Student: A tryptophan sits among phenylalanines beside an open strand edge on our target, diadenosine tetraphosphate hydrolase, and a 71-residue minibinder is modelled against that site.

The target is: MTACLPCELEEADAAAVVYRDDTWSCEIASGYDVPGWFILRLRRHAEGWSGATAEELAGFGPLSQRLVAAIQQATDAPTVYFLSFGENYPHFHFLVITRPADLPPELKGAAILAQRAEHRDLDAALAGGAEVRAALAVSPL

The starting binder is: NIKEEYKEILKEKGYAIIALVYKDGSLYIELTDPENTIIKETEVPAKDFDTIAKHMLEFAKIREELEKELQ

Predicted starting complex, target first:
């Protein structure tokens, strides 16, 4: 597949979109379909962190804070991960993971990815996305 | 500066991950291998957005250097 998967999320159904402004978009993590997992991406196809402008990067902090607050409000999860991988999709994005409080210690951090197939549930992922979207609507920066 | 032992671990594992871990009002910015061995970590107040951006760029540069050496 030669297409950019983060770019393809621009065409996501409205039900999958959690947050979108002129610069950033957050969708449920299509393809994984694990409840509480999202993709936070630059809408522009910027390759790597060096491809993002200073203005784009300056917006990350406030937005990530707002997103974390909304996730914690919707789920009570104590920890949220933003994971950045350089190899498979050069388009600048994070895999955002709501970490359950009872996660076994050996699965902390990136090791949590081993659980993705076991926890796939598209309907629950969409429902979780809707809860975060609602929390974002009442939780200003 | 990256220690030679960390380079050897990443050479065996194949890539490095930047993880931002939001917990208890703090942000931990980490460079790890795929099995969550922490190579470098710093703690930043989660509301210090300028410092967050600075460290994100710093960690991205370190990861880029490590990945070039893995090739």
């Amino acid at each position: 597949m030669t297409a950019c998967l983060p770019c393809e999320l621009e065409e996501a159904d409205a039900a999958a979109v959690v947050y979108r402004d002129d610069t950033w978009s957050c969708e449920i993590a299509s393809g994984y379909d694990v409840p509480g997992w999202f993709i936070l991406r630059l809408r522009r196809h910027a390759e790597g962190w060096s491809g993002a402008t200073a203005e784009e990067l300056a917006g990350f902090g406030p937005l990530s804070q707002r997103l974390v607050a909304a996730i914690q409000q919707a789920t009570d999860a104590p920890t949220v991960y933003f994971l950045s991988f350089g190899e498979n999709y050069p388009h600048f994005h994070f895999l955002v993971i709501t970490r359950p409080a009872d996660l076994p210690p050996e699965l902390k951090g990136a090791a949590i990815l081993a659980q993705r197939a076991e926890h796939r549930d598209l309907d629950a992922a969409l429902a979780g996305g809707a809860e975060v979207r609602a929390a974002l609507a009442v939780s200003p920066l | 500066n990256i220690k030679e032992e960390y380079k050897e671990i990443l050479k065996e594992k194949g890539y490095a991950i930047i993880a931002l871990v939001y917990k208890d009002g703090s942000l931990y910015i980490e460079l790890t291998d795929p099995e969550n061995t922490i190579i470098k970590e710093t703690e930043v107040p989660a509301k210090d957005f300028d410092t967050i951006a600075k460290h994100m760029l710093e960690f991205a540069k370190i990861r880029e250097e490590l990945e070039k050496e893995l090739q």

How do they meet?

Tutor: Every structure and outcome here is a computed prediction, with nothing measured in an assay. The binder's first strand pairs with the target's edge, with backbone hydrogen bonds from binder I18, L20 and Y22 to target S84, F82 and V80. The binder's second helix covers the tryptophan, target W49.

Student: What does I17->H/K47->H do in the first round?

Tutor: Predicted affinity falls sharply. Binder I17, on the first strand, rests against target F85 and A110, while K47, in a binder loop, only grazes target Q65. The variant cannot be placed reliably, so its contacts are unknown. A polar ring may suit that nonpolar spot poorly, and the start remains the working design.

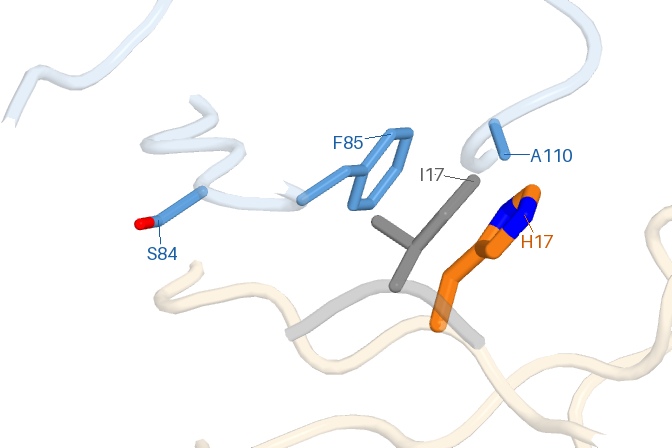
I17->H near target S84, F85 and A110, with the old side chain gray, the new one orange and target residues blue. Here and below, any dashes link polar atoms that lie close in one sampled model; only those that persist from model to model count as bonds in the text.

Student: And Y22->F/T42->V/F49->Y/A60->G?

Tutor: That scores below the working design. Without its hydroxyl, binder residue 22 loses a hydrogen bond to target S64. On the binder's second helix, Y49 keeps target Q65 but leaves G61 and P62, and glycine hardly reaches target W49, which alanine's methyl touched. Binder position 42 has no lasting contact either way. Any of these losses could contribute.

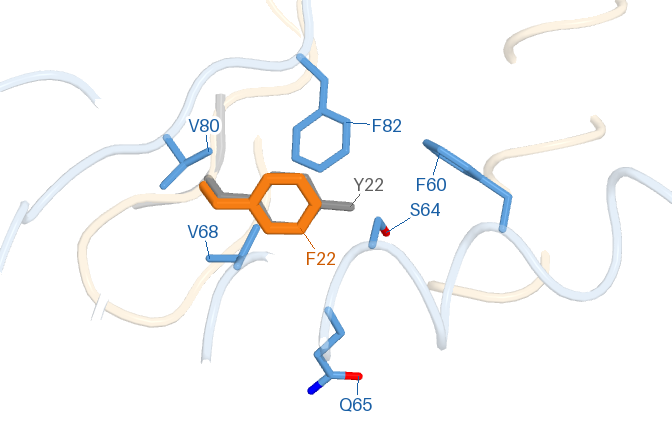
Y22->F beside target S64, V68 and F82.

Student: How does A19->V/G25->S fare?

Tutor: It is predicted to improve binding and becomes the working design. On the pairing strand, binder A19 only brushes target F82 and L83, whereas valine settles against L83. Binder loop position 25 makes no steady contact before or after. Valine's nonpolar bulk and preference for strands offer a likely explanation, though neither change is tested alone.

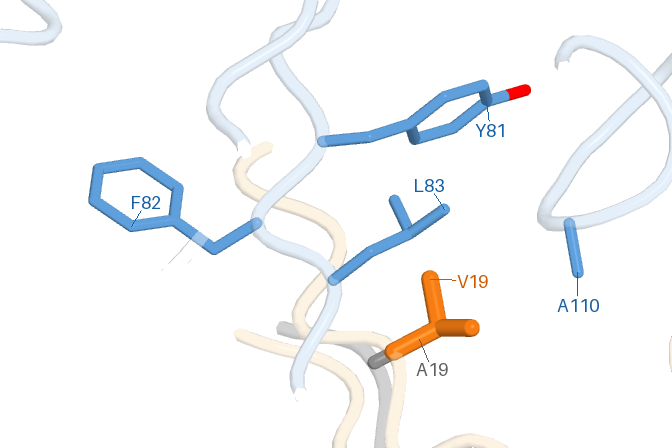
A19->V with target Y81, F82 and L83.

Student: What about L20->F/Y22->N?

Tutor: Predicted affinity is about level, and the working design stays. The binder shifts, however. Its L20 sits among target F60, F82 and F94, but F20 lies against target T79, Y81, K108 and G109. Binder N22 hydrogen-bonds to target T79 in place of S64. Similar outcomes can hide different arrangements.

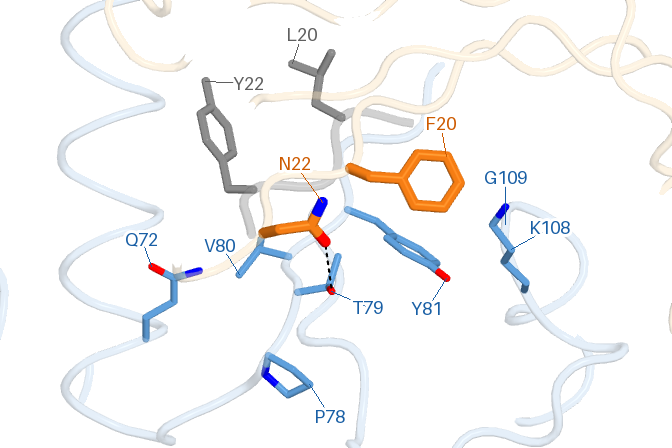
L20->F/Y22->N near target T79, Y81 and K108, with the old binder laid onto the new pose.

Student: What comes of I17->R/D33->E/K47->M/E67->D?

Tutor: The set is computed to be strongly unfavorable, with no dependable placement. Binder I17 now lies against target L83 and F85, plausibly a poor home for a charge. Binder D33 and K47 scarcely reach the target, and E67->D retains a negative charge at a position near target E87. Their separate effects are unknown.

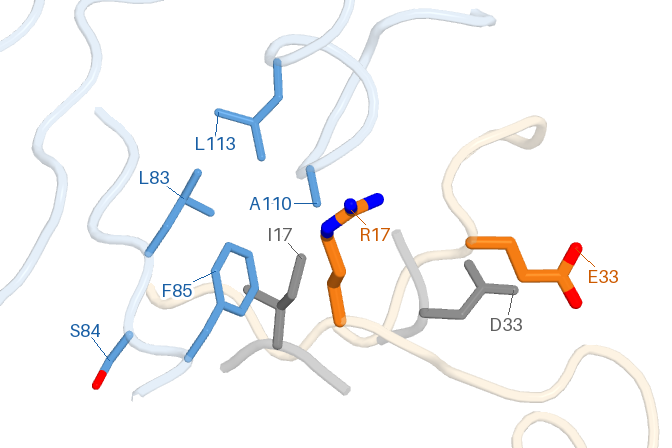
I17->R/D33->E with target L83, F85 and A110.

Student: Where does K23->R/A46->M land?

Tutor: It scores above the working design, so both changes are carried forward. In a binder loop, A46 offers a backbone hydrogen bond to target Q65; methionine instead lays its flexible side chain against that residue. Binder position 23 only skims target P78 and T79 as either lysine or arginine. The methionine's extra surface may be what helps.

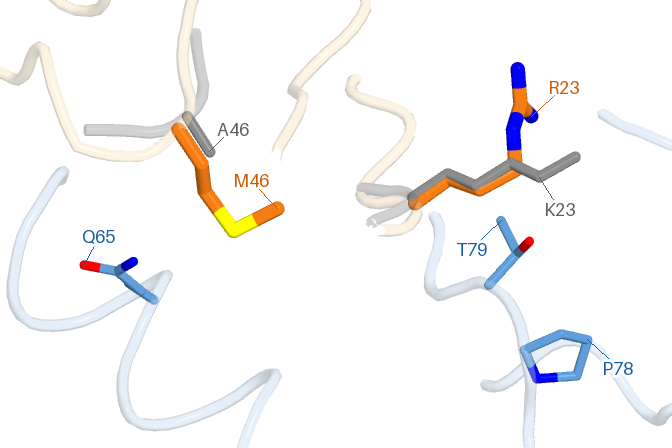
K23->R/A46->M alongside target Q65, P78 and T79.

Student: What happens with I18->N/V21->T/K47->E/F49->L?

Tutor: It is predicted to impair binding greatly, and no trustworthy complex emerges. Beforehand, binder I18 pairs with target S84, binder V21 touches target Y81, and binder F49 covers target G61, P62 and Q65. Two polar replacements might unsettle the pairing strand, but the loop and helix changes could matter too.

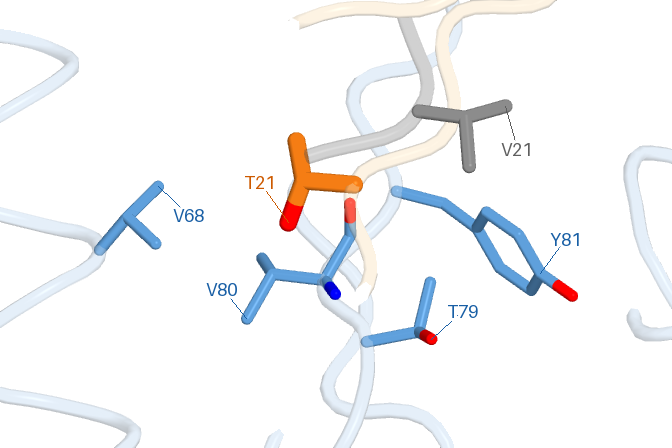
V21->T near target T79, V80 and Y81, with the variant laid onto the earlier design's pose.

Student: And the round with I18->V/V19->P/L20->N/R63->K?

Tutor: Predicted affinity falls steeply, leaving the binder without a reliable position. Proline lacks the backbone NH and fits strands badly, while asparagine puts a polar group where binder L20 meets the target's phenylalanines. Binder R63, which hydrogen-bonds to target S84 and F85, is replaced too, so there are several plausible causes.

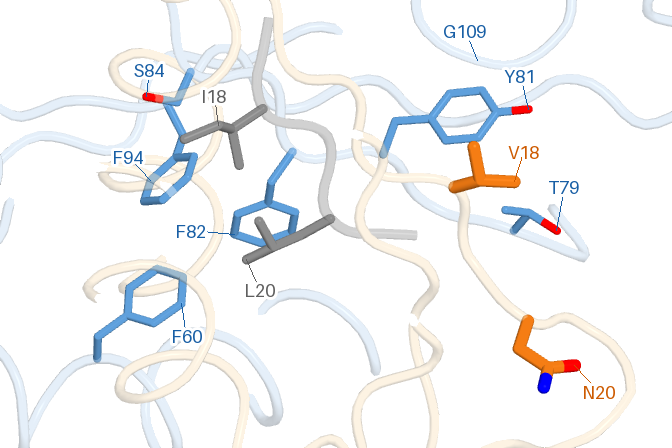
L20->N/I18->V near target F60, F82, S84 and F94, with the variant laid onto the earlier design's pose.

Student: How about V19->L/Y22->F/F49->H/R63->Q?

Tutor: This scores far below the working design. Binder L19 adds contact with target G109, but F22 loses the hydrogen bonds to target S64 and V80. Binder H49 lets go of target Q65, and Q63 retains only arginine's bond to the target S84 backbone. The thinner hydrogen bonding at both ends of the strand pairing may outweigh the added packing.

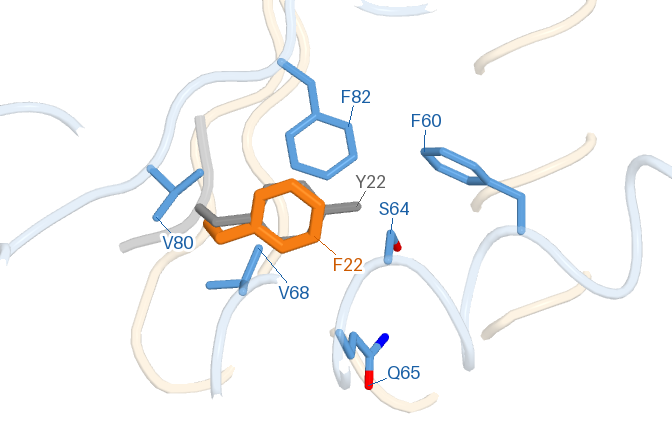
Y22->F among target S64, V68, V80 and F82.

Student: What is the prediction for K13->L/F49->H?

Tutor: The pair is predicted to be harmful. On the binder's first helix, L13 reaches target F85 and Y89, where lysine had no steady contact. Binder H49 keeps target G61 and P62 but loses Q65, and binder N36 loses its hydrogen bond to target K108. New nonpolar contact does not guarantee a gain.

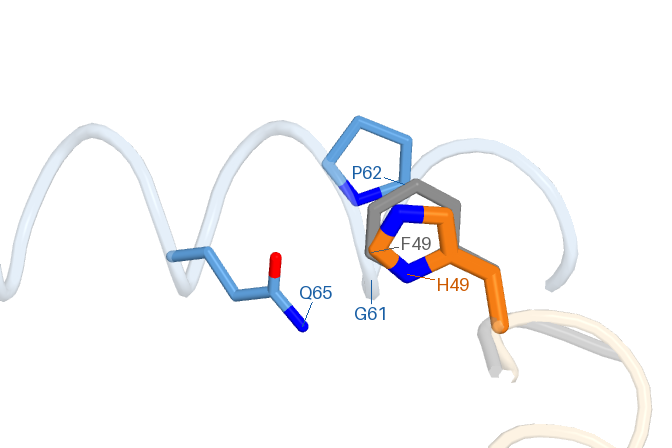
F49->H beside target G61, P62 and Q65.

Student: And F49->Y/R63->W?

Tutor: That is computed to be unfavorable, and the binder moves. Its Y49 keeps the old packing and adds a hydrogen bond to target Q65. Binder W63 lies against target W49 and S50, giving up arginine's bonds to target S84 and F85. Aromatic packing seems a poor substitute for those bonds.

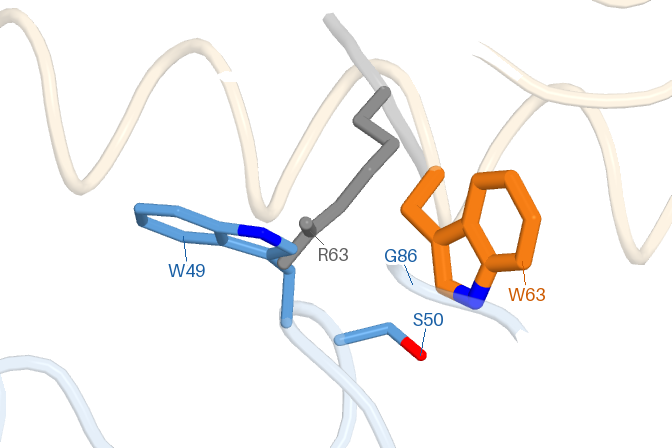
R63->W near target W49, S50 and G86, with the old binder laid onto the new pose.

Student: What does Y15->D/R63->G give?

Tutor: Predicted affinity falls. Binder loop residue Y15 leans on target F85, whereas aspartate sits against target E87, bringing negative charges together. Glycine at binder position 63 keeps none of arginine's contacts. Both repulsion and lost hydrogen bonds are reasonable suspects.

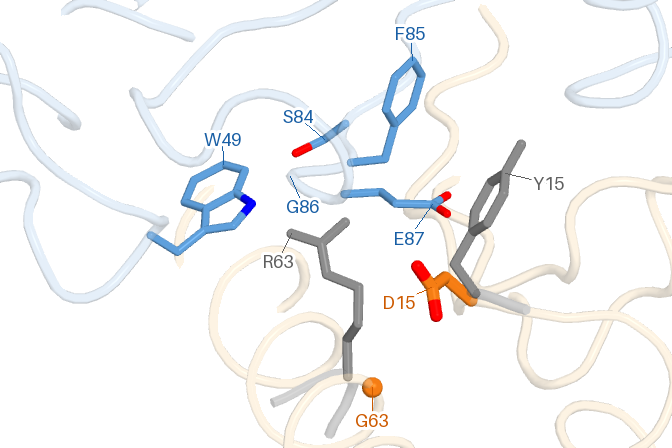
R63->G/Y15->D with target S84, F85, G86 and E87.

Student: How does Y22->L/R63->P compare?

Tutor: It is predicted to be very harmful, with no credible bound arrangement. Leucine cannot supply tyrosine's side-chain hydrogen bond to target S64. Proline cannot replace arginine's bonds to target S84 and F85, and it may also distort the binder's second helix.

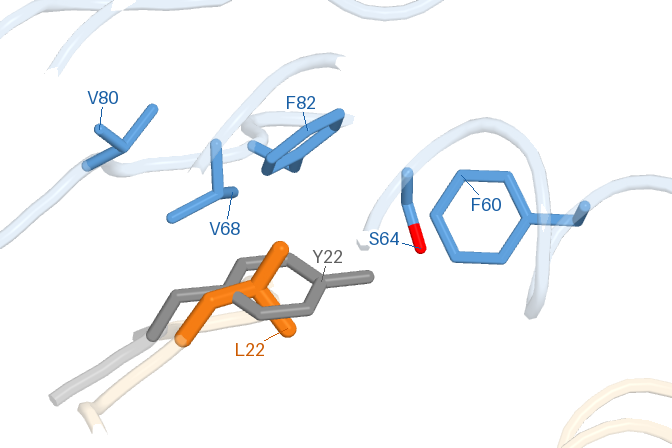
Y22->L near target S64, V68 and F82.

Student: What follows from L20->V/M46->H/F49->S/M56->I?

Tutor: The variant scores far below the working design. Binder V20 preserves the pairing with target F82 but no longer reaches F60 or F94. On the binder's helix, I56 loses methionine's contacts with target W49 and F94, and S49 touches only target P62. Binder H46 still meets target Q65. The shorter side chains probably leave the aromatic patch poorly covered.

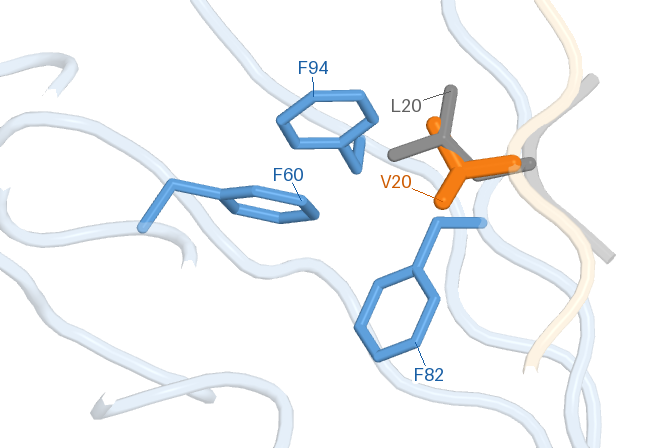
L20->V with target F60, F82 and F94.

Student: And I18->Q/E35->A?

Tutor: Those changes are predicted to impair binding severely, and the binder's placement becomes uncertain. The contacts do not explain it well: binder I18 bonds to target S84 through its backbone, which glutamine shares, and binder E35 merely grazes target A111. Isoleucine may help hold the strand in shape.

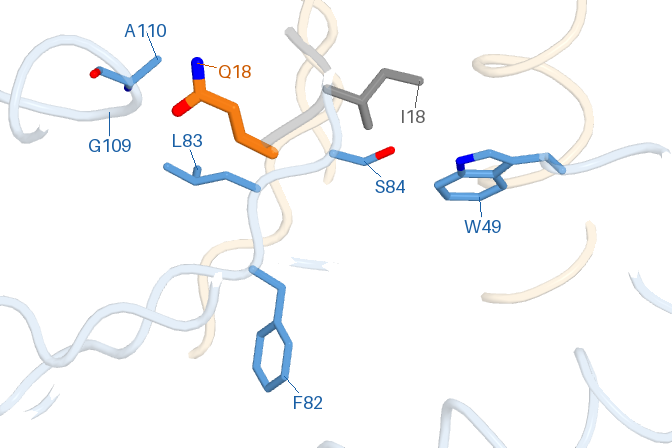
I18->Q near target W49, L83 and S84.

Student: What about Y15->L/L20->F/F49->L/E67->P?

Tutor: Together they are predicted to be harmless, scoring about the same, and are not kept. This time binder F20 stays among the target's phenylalanines and also reaches target W49, while proline removes the negative charge near target E87. However, binder L15 hardly meets target F85, L49 loses target P62, and binder Y22 unpairs from target V80. Gains and losses may cancel.

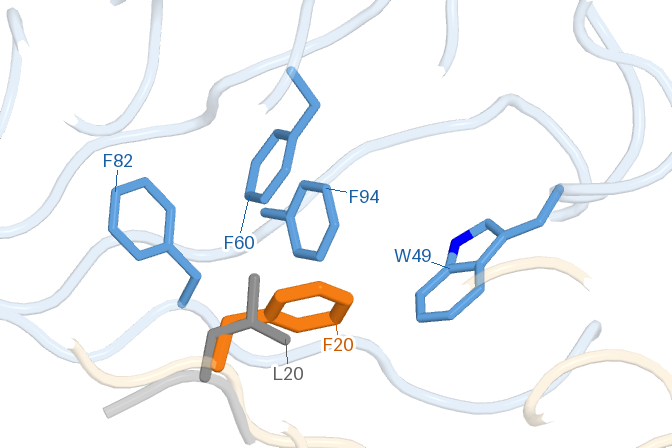
L20->F among target W49, F60, F82 and F94.

Student: How does I18->T/M56->L turn out?

Tutor: It is computed to be highly unfavorable. The binder repositions, with T18 against target Y81 and L83 and no longer paired with S84. Binder L56 keeps target W49 and F60 but misses F94. Either lost pairing or leucine's shorter reach could be responsible.

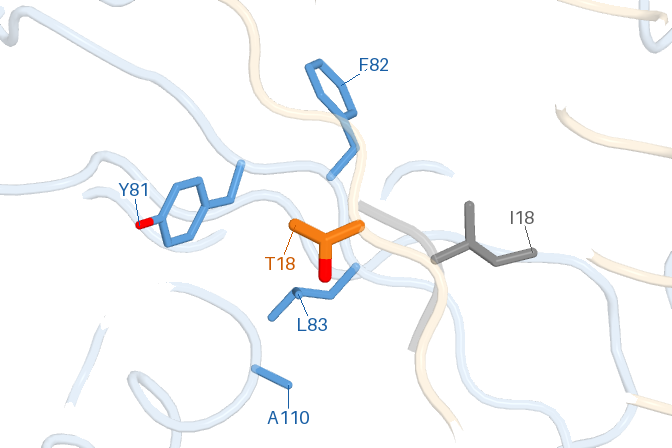
I18->T near target Y81, F82 and L83, with the old binder laid onto the new pose.

Student: What does F49->H/A53->L/L57->E/E67->K do?

Tutor: Predicted affinity rises, and this becomes the working design. All these changes lie on the binder's second helix. Where A53 only brushes target L57, leucine fits against target W49, L57 and F60, perhaps compensating as binder E57 largely withdraws from that tryptophan. Binder K67 removes the like-charge pairing with target E87 and hydrogen-bonds to the target G86 backbone. Binder H49 keeps target G61 and P62 and bonds to Q65, but it also appears in unfavorable rounds, so its own value is unclear.

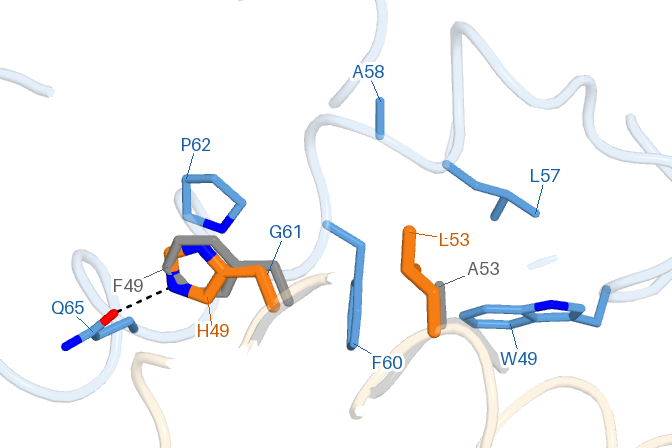
F49->H/A53->L with target W49, L57, F60, G61, P62 and Q65.

Student: Which design comes out best overall?

Tutor: The one carrying A19->V/K23->R/G25->S/A46->M/F49->H/A53->L/L57->E/E67->K. It scores far above the start, and its interface is predicted with confidence.

Its sequence is: NIKEEYKEILKEKGYAIIVLVYRDSSLYIELTDPENTIIKETEVPMKDHDTILKHMEEFAKIREELKKELQ

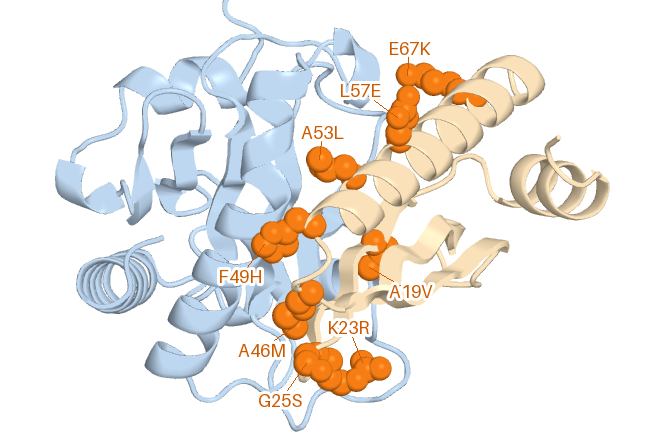
The whole final complex, with the target pale blue, the binder pale orange and side chains that differ from the start as orange spheres.

Student: So what does this target want from a binder?

Tutor: Changes always come in groups here, so individual preferences are inferences. The predictions favor a binder strand paired with target V80, F82 and S84, carrying nonpolar side chains from I17 through V21. Binder position 20 needs enough reach for the target's phenylalanines: leucine serves, and phenylalanine appears tolerated. Binder Y22 adds a hydrogen bond to target S64.

On the binder's helix, they favor L53 and M56 over the aromatic patch around target W49, R63 bonding to target S84, and lysine at 67 near target G86 and E87. Binder M46 and H49 meet target Q65 at the rim.

They disfavor polar replacements at binder positions 17 and 18, proline within the pairing strand, shorter side chains at 20 and 56, any of the tried substitutes for R63, and added negative charge beside target E87.